# Substitutions in an antibody Fv against a Spirochaeta aurantia protein

The target is the uncharacterized 12.7 kDa protein in the trpE 5' region of Spirochaeta aurantia.

Target sequence (residues cited without a prefix): MATDASYAAFVVDQAGPRLRVRVGRMFGEYALYVDEKVVGFLCDNRTLLKPTDAGREFFENPEIGHPYPGAKDYWVADDVVEEAPRFQDLLRVTAAALPAPKPRKAKTKTPGAQP

Starting Fv (heavy chain H:, light chain L:, each numbered sequentially): VH: QVQLVQSGAEVKKPGASVKVSCKASGYTFTDDYMNWVRQAPRQGLEWMGMILPRYGLTRYAQKFKDRVTMTRDTSTSTVYMELSSLRSEDTAVYYCAREYRKSASDYYIDYWGQGTLVTVSS VL: DIVMTQTPLSLSVTPGQPASISCRSSESLLFSNGKNYLYWYLHKPGQPPQLLIYLASNRASGVPDRFSGSGSGTDFTLKISRVEAEDVGVYYCMQLFNEVSTFGGGTKVEIK

Modelled complex:
Amino acid sequence: MATDASYAAFVVDQAGPRLRVRVGRMFGEYALYVDEKVVGFLCDNRTLLKPTDAGREFFENPEIGHPYPGAKDYWVADDVVEEAPRFQDLLRVTAAALPAPKPRKAKTKTPGAQP
Amino acid sequence: QVQLVQSGAEVKKPGASVKVSCKASGYTFTDDYMNWVRQAPRQGLEWMGMILPRYGLTRYAQKFKDRVTMTRDTSTSTVYMELSSLRSEDTAVYYCAREYRKSASDYYIDYWGQGTLVTVSS
Amino acid sequence: DIVMTQTPLSLSVTPGQPASISCRSSESLLFSNGKNYLYWYLHKPGQPPQLLIYLASNRASGVPDRFSGSGSGTDFTLKISRVEAEDVGVYYCMQLFNEVSTFGGGTKVEIK
Repeated sequence: MATDASYAAFVVDQAGPRLRVRVGRMFGEYALYVDEKVVGFLCDNRTLLKPTDAGREFFENPEIGHPYPGAKDYWVADDVVEEAPRFQDLLRVTAAALPAPKPRKAKTKTPGAQP
Repeated sequence: QVQLVQSGAEVKKPGASVKVSCKASGYTFTDDYMNWVRQAPRQGLEWMGMILPRYGLTRYAQKFKDRVTMTRDTSTSTVYMELSSLRSEDTAVYYCAREYRKSASDYYIDYWGQGTLVTVSS
Repeated sequence: DIVMTQTPLSLSVTPGQPASISCRSSESLLFSNGKNYLYWYLHKPGQPPQLLIYLASNRASGVPDRFSGSGSGTDFTLKISRVEAEDVGVYYCMQLFNEVSTFGGGTKVEIK
């Protein structure tokens, strides 16, 4: 399994800059962050988002995917990603439904500690 | 013909609150952000925050986050901006402004309300 | 927050002469899609602000072609090829690069 860097770049472009979006690398795959919250994963050139009640209305019959064996159910959002305004709204409501990340304390200079 | 019509001028005492309304017409109200911007006398434009009306999701400038509340009523296509604990330096013209999402990557604030003068004086 | 710095603070221009306004941002406004999220507004006395230029270089609907925007990254310019009496007002640059928008301090344009 792997996700192309060009696919990850495409997803970030579709999310636009207005929303604080980034990806973090995961051994050939990516974590997707909104407001420093993990909202999903990019795996096998597909976008997998955490299910939320607010996000449900963006899907008629969502396909279920898993970013790794034993993971919880995620929604495959590839069709939504193609419609950037809809994708942006889905990201916003998903992030709003998730708890804020806790601030990290500075400890040491570790080059690989950050995405 | 996009139109944003704001409530009338208000005079307030320090420590009070003000709630300015902005009624939108001529577009799909729930699809576009609504921004709030103010201008104090002899000062520049200052962005206060925005709301996405479909979901009521807001973002505020750090300066205002503890005193501002933005809300909407989708049945009347109206957004509200409430500023509390008013000070004399809050005397300004307050504008609502629509942020049009033309496409995935193309967005801009294009239409503005007429402005609402709020005067805070002791 | 992204700090937007405009120069000059004011311009006094003979009618029909060009004018140029600079805007610099404390962070790059260039997104990975190749677009710069920089905007220009004119605020005339007694009127709400008016959008002139979006995404650094695109004229808004109804804006005369004497207005042009250019630049990328952190450095941007608004040019007026021939200033007219109706161009009097305060010009602002503004960014929509991230969730918190900011304006420049403004440039007052007057006719000599």

All structures and binding effects here are predicted by computer, not measured in a laboratory.

## 1. H:Leu52 to Asp

Problem: Is H:Leu52 to Asp predicted to make this Fv a weaker binder?

Solution: Not weaker, just equivalent. In CDR-H2, leucine only grazes the target's Asp89 and Arg92. Aspartate puts a negative charge beside Asp89, but H:Arg54 gains a salt bridge to that same residue, which may offset the repulsion. The starting design remains the incumbent, the best so far.

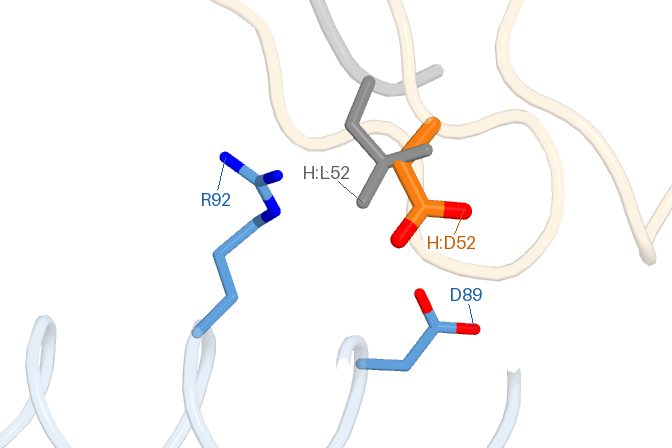
H:Leu52 to Asp near Asp89 and Arg92, with the old side chain gray, the new one orange and target residues blue. Throughout, dashed lines are the polar contacts of just the one model drawn; only those that persist from model to model count as bonds in the text.

## 2. L:Glu99 to Gln

Problem: Does L:Glu99 to Gln give better predicted affinity than the incumbent has?

Solution: No, about equal. This CDR-L3 glutamate sits near the like-charged Asp35. Glutamine hydrogen-bonds to Asp35, touches Leu19 and keeps the backbone bonds to Arg18. Two CDR-H3 hydrogen bonds disappear, however, perhaps cancelling the benefit. Glutamate stays.

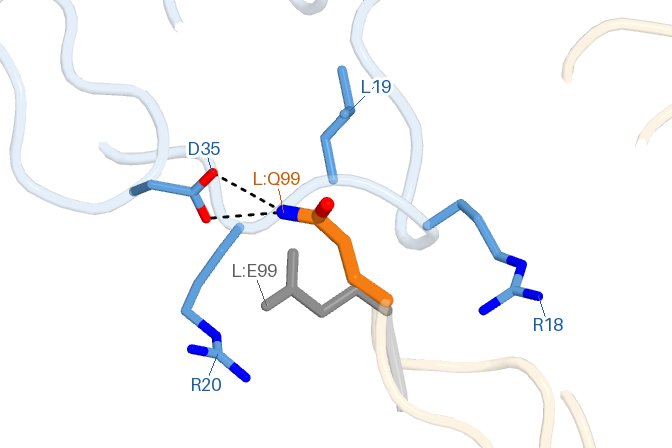
L:Glu99 to Gln, with target Arg18, Leu19, Arg20 and Asp35.

## 3. H:Met50 to Val

Problem: How does predicted affinity change with H:Met50 to Val?

Solution: It holds steady. Methionine in CDR-H2 rests against Arg18, which the shorter valine hardly reaches. H:Tyr33 picks up contact with Arg18 and may compensate. The mutant is set aside.

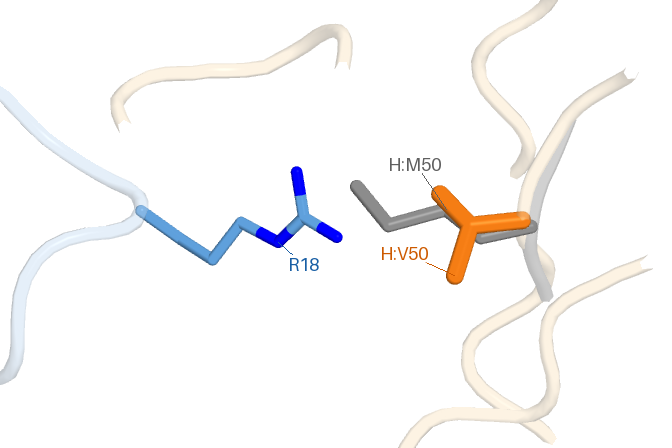
H:Met50 to Val beside target Arg18, with the old binder overlaid on the new pose.

## 4. L:Phe31 to Tyr

Problem: Does L:Phe31 to Tyr strengthen or weaken the modelled complex?

Solution: It strengthens it slightly. The CDR-L1 phenylalanine lies across Val12, Asp13, Gly16 and Pro17, where a target helix gives way to a loop. Tyrosine keeps most of that packing, reaches Val21 and hydrogen-bonds to the backbone of Val12 and Gly16. Helix ends often leave backbone groups free, which probably suits the added hydroxyl. This mutant becomes the incumbent.

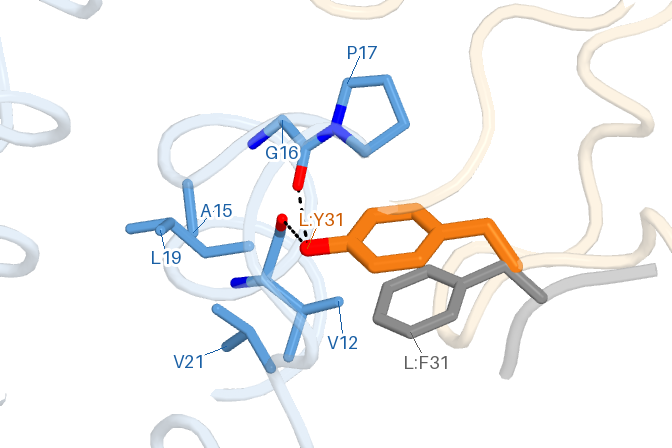
L:Phe31 to Tyr among target Val12, Gly16, Pro17 and Val21, with the old binder overlaid on the new pose.

## 5. L:Glu99 to Tyr

Problem: Does L:Glu99 to Tyr strengthen predicted binding?

Solution: No, it gets weaker. In the incumbent, this glutamate forms a salt bridge with Arg92. Tyrosine instead leans on Arg20, and the binder shifts on the target. Since neutral glutamine was tolerated earlier, the ring's bulk may matter more than the lost charge. Glutamate is retained.

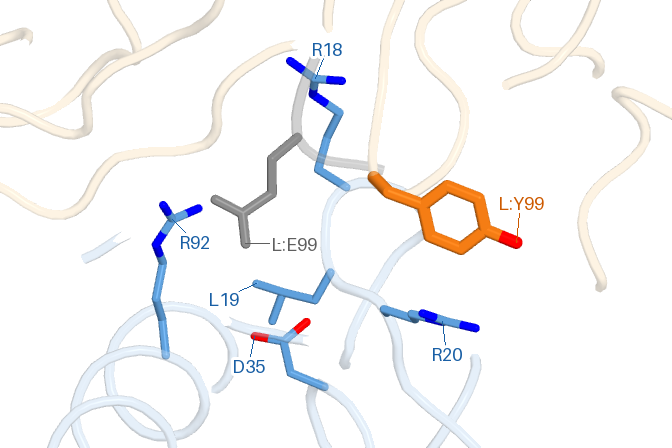
L:Glu99 to Tyr, with target Arg18, Arg20, Asp35 and Arg92.

## 6. H:Arg54 to Gly and L:Tyr31 to Phe

Problem: Would you expect H:Arg54 to Gly with L:Tyr31 to Phe to make a weaker binder?

Solution: Yes, the prediction is a weaker binder. Glycine in CDR-H2 gives up the salt bridge to Asp89, while phenylalanine loses the hydrogen bonds to the Val12 and Gly16 backbone. Mutant 4 suggests that the missing hydroxyl contributes, but glycine's share is unknown. Neither substitution is kept.

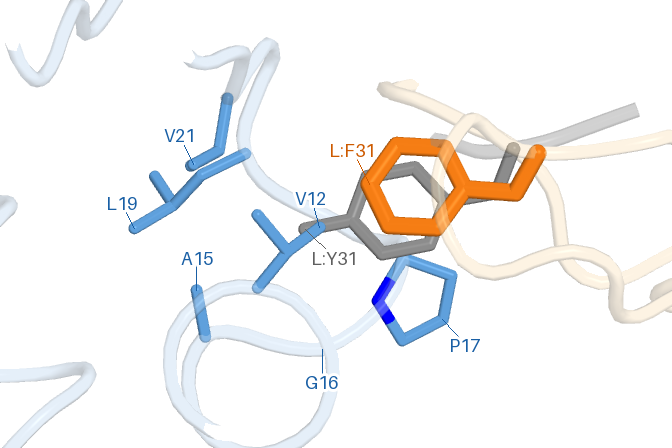
L:Tyr31 to Phe, with target Val12, Gly16, Pro17 and Val21.

## 7. H:Ala104 to Asn and L:Tyr37 to His

Problem: Do H:Ala104 to Asn and L:Tyr37 to His improve on the incumbent's predicted affinity?

Solution: No, it is about equal. In CDR-H3, asparagine keeps alanine's contact with Asp13, bonds to its backbone and reaches Gln14. In CDR-L1, histidine sits against Pro17 as tyrosine does. Contacts elsewhere are both gained and lost, so the changes may balance. The incumbent stands.

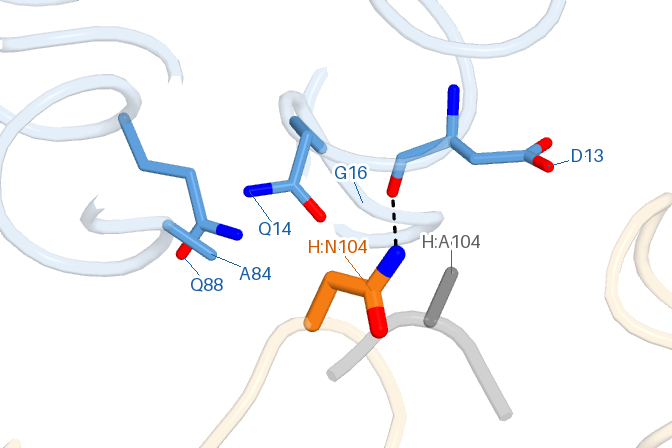
H:Ala104 to Asn, with target Asp13, Gln14, Gly16, Ala84 and Gln88.

## 8. L:Asn98 to His

Problem: What happens to predicted affinity with L:Asn98 to His?

Solution: It falls. This CDR-L3 asparagine bonds through its backbone to Pro17 and Arg18 and touches Arg20. Histidine keeps only the Arg18 bond, and the binder moves. The larger ring may fit this loop poorly, though the movement obscures the cause. Histidine is not kept.

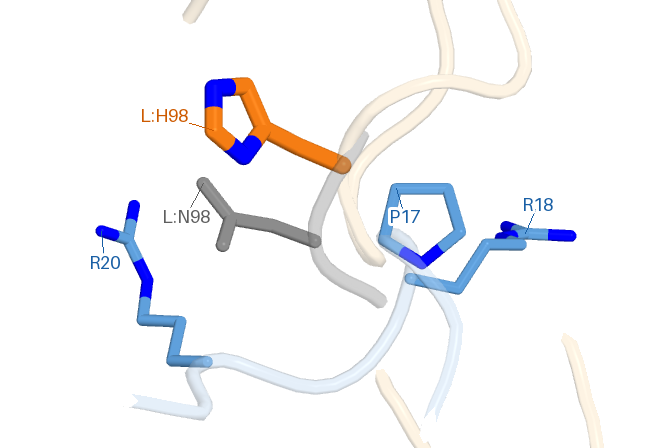
L:Asn98 to His, with target Pro17, Arg18 and Arg20.

## 9. H:Tyr107 to Asp and L:Asn98 to Ser

Problem: Do H:Tyr107 to Asp and L:Asn98 to Ser strengthen or weaken the modelled complex?

Solution: They strengthen it. In CDR-H3, tyrosine touches Pro17, whereas aspartate finds no consistent partner. Serine, like histidine before it, keeps only the backbone bond to Arg18. These local losses do not explain the gain. The binder settles differently, with H:Leu57 against Val93 and H:Arg59 paired with Asp35, so smaller side chains may permit a better overall fit. This mutant alone cannot divide the credit, and both substitutions enter the incumbent.

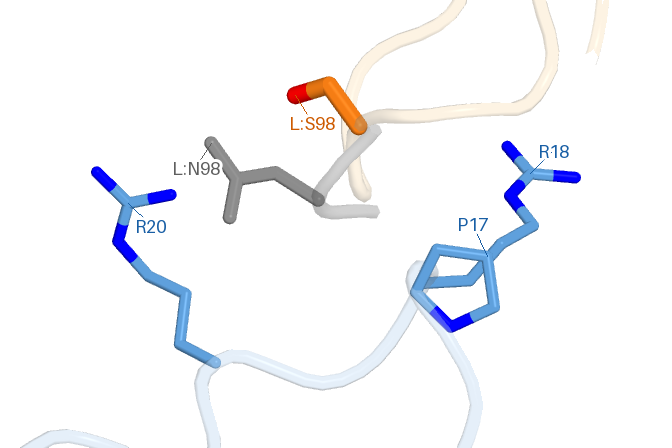
L:Asn98 to Ser, with target Pro17, Arg18 and Arg20.

## 10. L:Tyr31 to Thr and L:Glu99 to Tyr

Problem: Do L:Tyr31 to Thr and L:Glu99 to Tyr strengthen predicted binding?

Solution: No, it gets far weaker. Threonine merely brushes Asp13, losing the ring's packing and both bonds to the target backbone, probably because it is too short. L:Tyr99 makes several contacts along Pro17, Arg18 and Arg20 but gives up glutamate's current salt bridge to Arg20. Either substitution could contribute, and both are dropped.

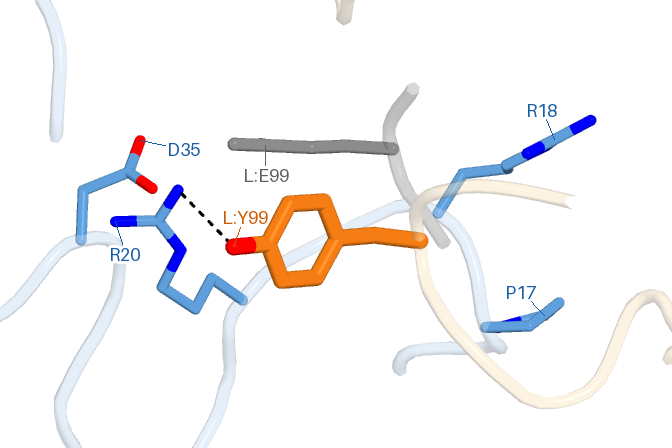
L:Glu99 to Tyr, with target Pro17, Arg18, Arg20 and Asp35.

## 11. L:Asn33 to Ser

Problem: Is L:Asn33 to Ser predicted to make a weaker binder?

Solution: Yes, a weaker one. Asparagine in CDR-L1 rests on Asp13. Serine does too and even adds a hydrogen bond, so the local contacts do not explain the decline. Elsewhere, L:Tyr31 leaves Asp13 and H:Arg59 loses its bridge to Asp35. Asparagine stays.

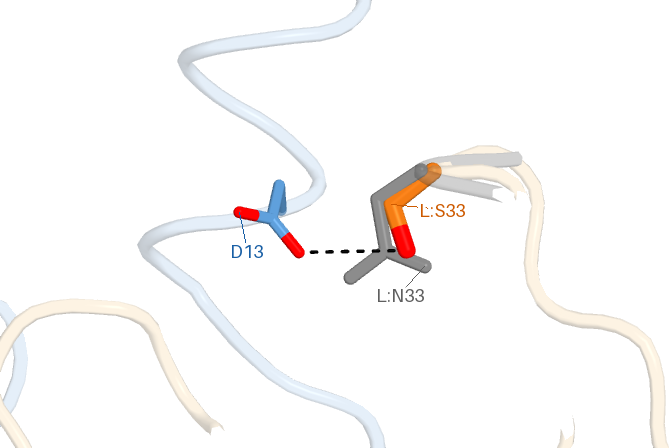
L:Asn33 to Ser beside target Asp13, with the old binder overlaid on the new pose.

## 12. H:Arg101 to Lys

Problem: Does H:Arg101 to Lys give better predicted affinity than the incumbent has?

Solution: No, far poorer. This CDR-H3 arginine lies against Pro85 and forms a salt bridge with Asp89 on a target helix. Lysine retains the charge but makes only a hydrogen bond to Gln88. The site seems to need arginine's reach and flat, branched tip, so the incumbent keeps it.

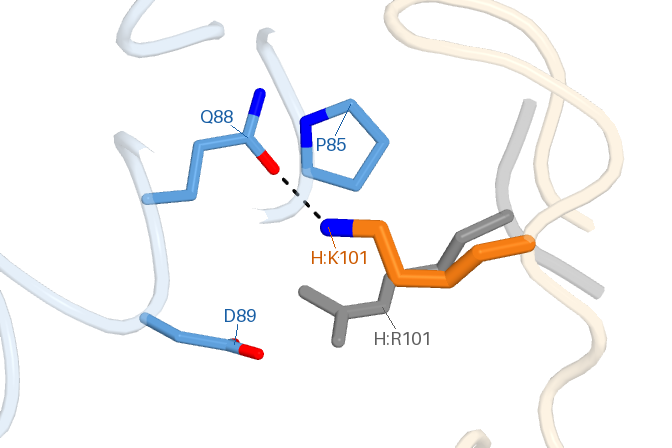
H:Arg101 to Lys, with target Pro85, Gln88 and Asp89.

## 13. H:Arg59 to Tyr

Problem: How does predicted affinity respond to H:Arg59 to Tyr?

Solution: It rises. The CDR-H2 arginine pairs with Asp35 but also sits near the positive Arg92. Tyrosine gives up the salt bridge to lie against Arg92 and hydrogen-bond to it. Turning a repulsive neighbour into a partner plausibly outweighs that loss. H:Tyr33 also gains a bond to Asp89, and H:Leu52 meets Arg92. This mutant becomes the incumbent.

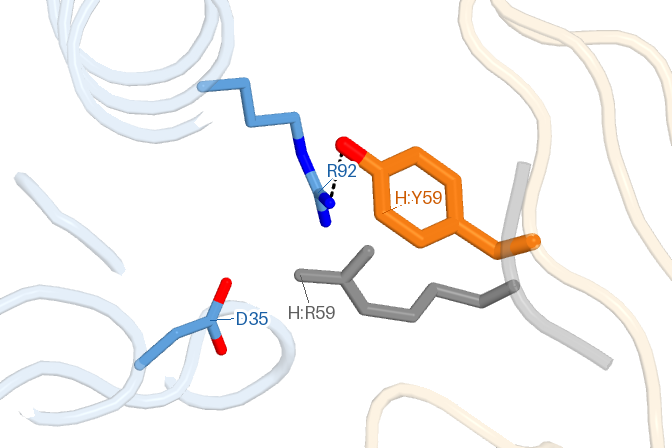
H:Arg59 to Tyr, with target Asp35 and Arg92.

## 14. H:Asp107 to Tyr

Problem: Does H:Asp107 to Tyr strengthen or weaken the modelled complex?

Solution: It weakens it greatly. Aspartate scarcely reaches Gln88, whereas tyrosine covers Pro17 and Arg18 and bonds to the Arg18 backbone. Yet the binder shifts, H:Tyr59 loses its bond to Arg92, and H:Arg101 leaves Pro85. The ring apparently gains its contacts at the expense of more valuable ones. This single reversal supports a role for aspartate in mutant 9, and aspartate stays.

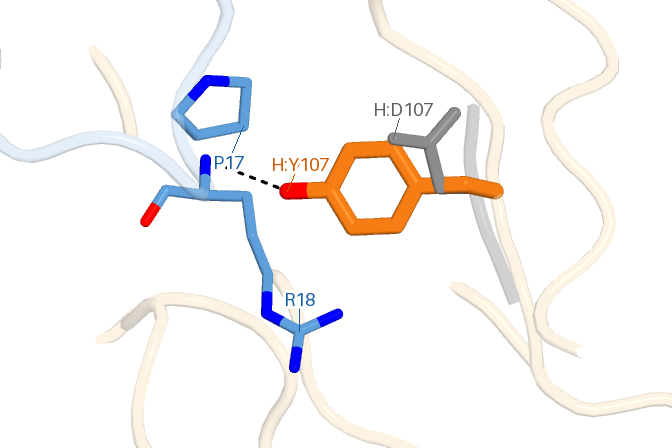
H:Asp107 to Tyr beside target Pro17 and Arg18, with the old binder overlaid on the new pose.

## 15. H:Asn35 to Gln and H:Ser105 to Leu

Problem: Do H:Asn35 to Gln and H:Ser105 to Leu strengthen predicted binding?

Solution: No, it stays about the same. In CDR-H1, either amide only skims Arg18. In CDR-H3, leucine trades serine's hydrogen bond to Gln88 for packing against Gln14, Gly16 and Ala84, possibly an even exchange. Neither is carried forward.

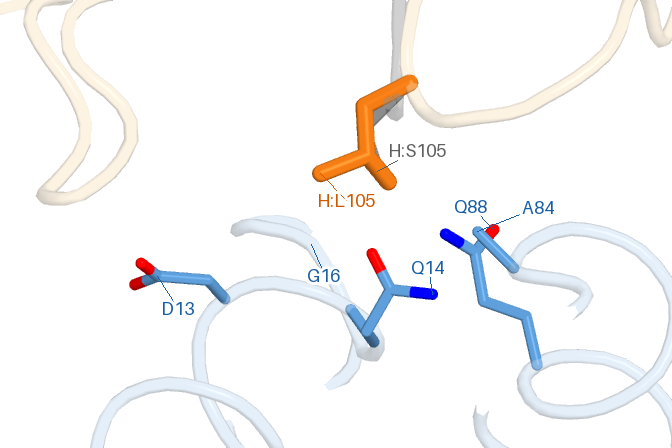
H:Ser105 to Leu, with target Gln14, Gly16, Ala84 and Gln88.

## 16. H:Tyr33 to Trp

Problem: Would you expect H:Tyr33 to Trp to make a weaker binder?

Solution: Yes, it is predicted to be weaker. The CDR-H1 tyrosine hydrogen-bonds to Asp89. Tryptophan loses that bond and leans on Arg92, which in turn loses its contact with H:Leu52 and its bond to H:Tyr59. The bigger ring may crowd these neighbours. Tyrosine is retained.

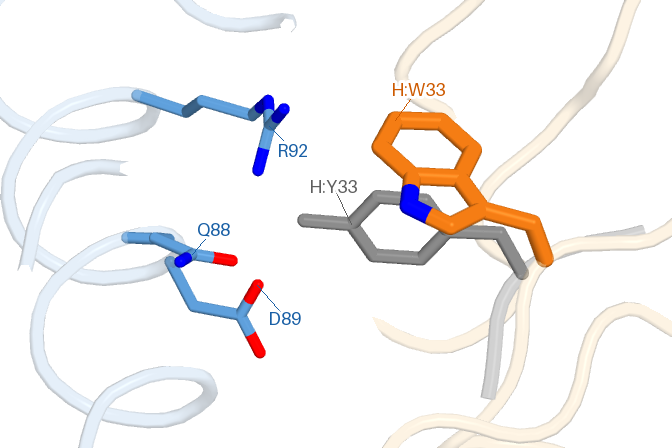
H:Tyr33 to Trp, with target Gln88, Asp89 and Arg92.

## 17. H:Asp107 to Leu

Problem: Does H:Asp107 to Leu improve on the incumbent's predicted affinity?

Solution: No, it is poorer. Aspartate just grazes Gln88 and leucine just grazes Arg18, so direct contacts explain little. Elsewhere, H:Tyr33 loses its bond to Asp89. Taken with the tyrosine result, this suggests that a small or acidic residue helps indirectly, perhaps by shaping CDR-H3. The incumbent stands.

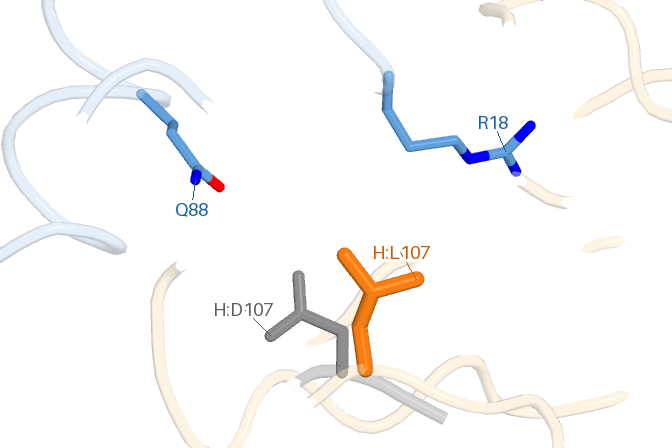
H:Asp107 to Leu, with target Arg18 and Gln88.

## 18. L:Asn33 to His

Problem: What change in predicted affinity follows L:Asn33 to His?

Solution: It holds steady. Histidine sits against Asp13 just as asparagine does. Since the smaller serine fared worse, side-chain reach may matter here. The incumbent is unchanged.

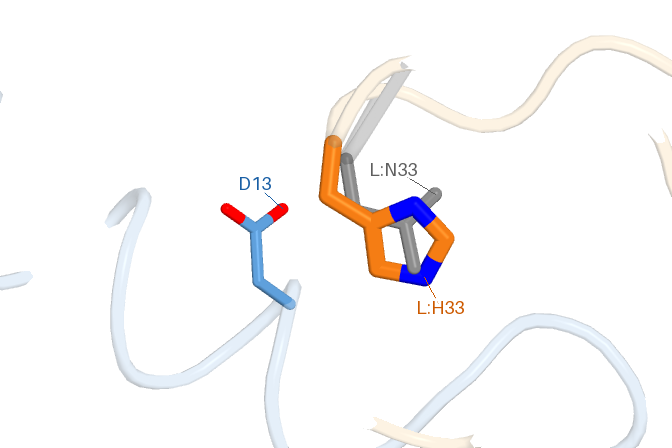
L:Asn33 to His beside target Asp13.

## What this target wants

The overall best is mutant 13, which carries L:Phe31 to Tyr, L:Asn98 to Ser, H:Tyr107 to Asp and H:Arg59 to Tyr. It is predicted to bind far better than the start, with a confidently modelled interface.

Final Fv: VH: QVQLVQSGAEVKKPGASVKVSCKASGYTFTDDYMNWVRQAPRQGLEWMGMILPRYGLTYYAQKFKDRVTMTRDTSTSTVYMELSSLRSEDTAVYYCAREYRKSASDDYIDYWGQGTLVTVSS VL: DIVMTQTPLSLSVTPGQPASISCRSSESLLYSNGKNYLYWYLHKPGQPPQLLIYLASNRASGVPDRFSGSGSGTDFTLKISRVEAEDVGVYYCMQLFSEVSTFGGGTKVEIK

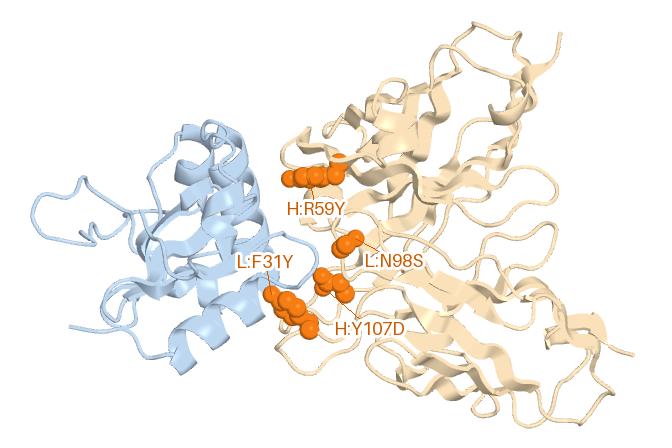
The whole final complex, with the target pale blue, the binder pale orange and side chains that differ from the start as orange spheres.

The predictions favor a binder that holds two patches. On the helix from Pro85 to Ala96, they favor arginine at H:101 and tyrosine at H:33 to engage Asp89, and tyrosine at H:59 against Arg92. H:Leu52, H:Tyr55 and H:Leu57 supply the surrounding packing.

From Val12 to Arg20, they favor tyrosine at L:31, whose ring covers Gly16 and Pro17 while its hydroxyl can reach the target backbone. Asparagine or histidine suits L:33 beside Asp13. In the final model, H:Glu99 and L:Glu99 pair with Arg18 and Arg20 respectively. Aspartate is preferred at H:107, although it makes almost no contact.

The predictions argue against lysine at H:101, tryptophan at H:33, tyrosine or leucine at H:107, serine at L:33, histidine at L:98 and tyrosine at L:99. Above all, they disfavor bulk that adds local contacts while pulling the binder away from its partners on the helix.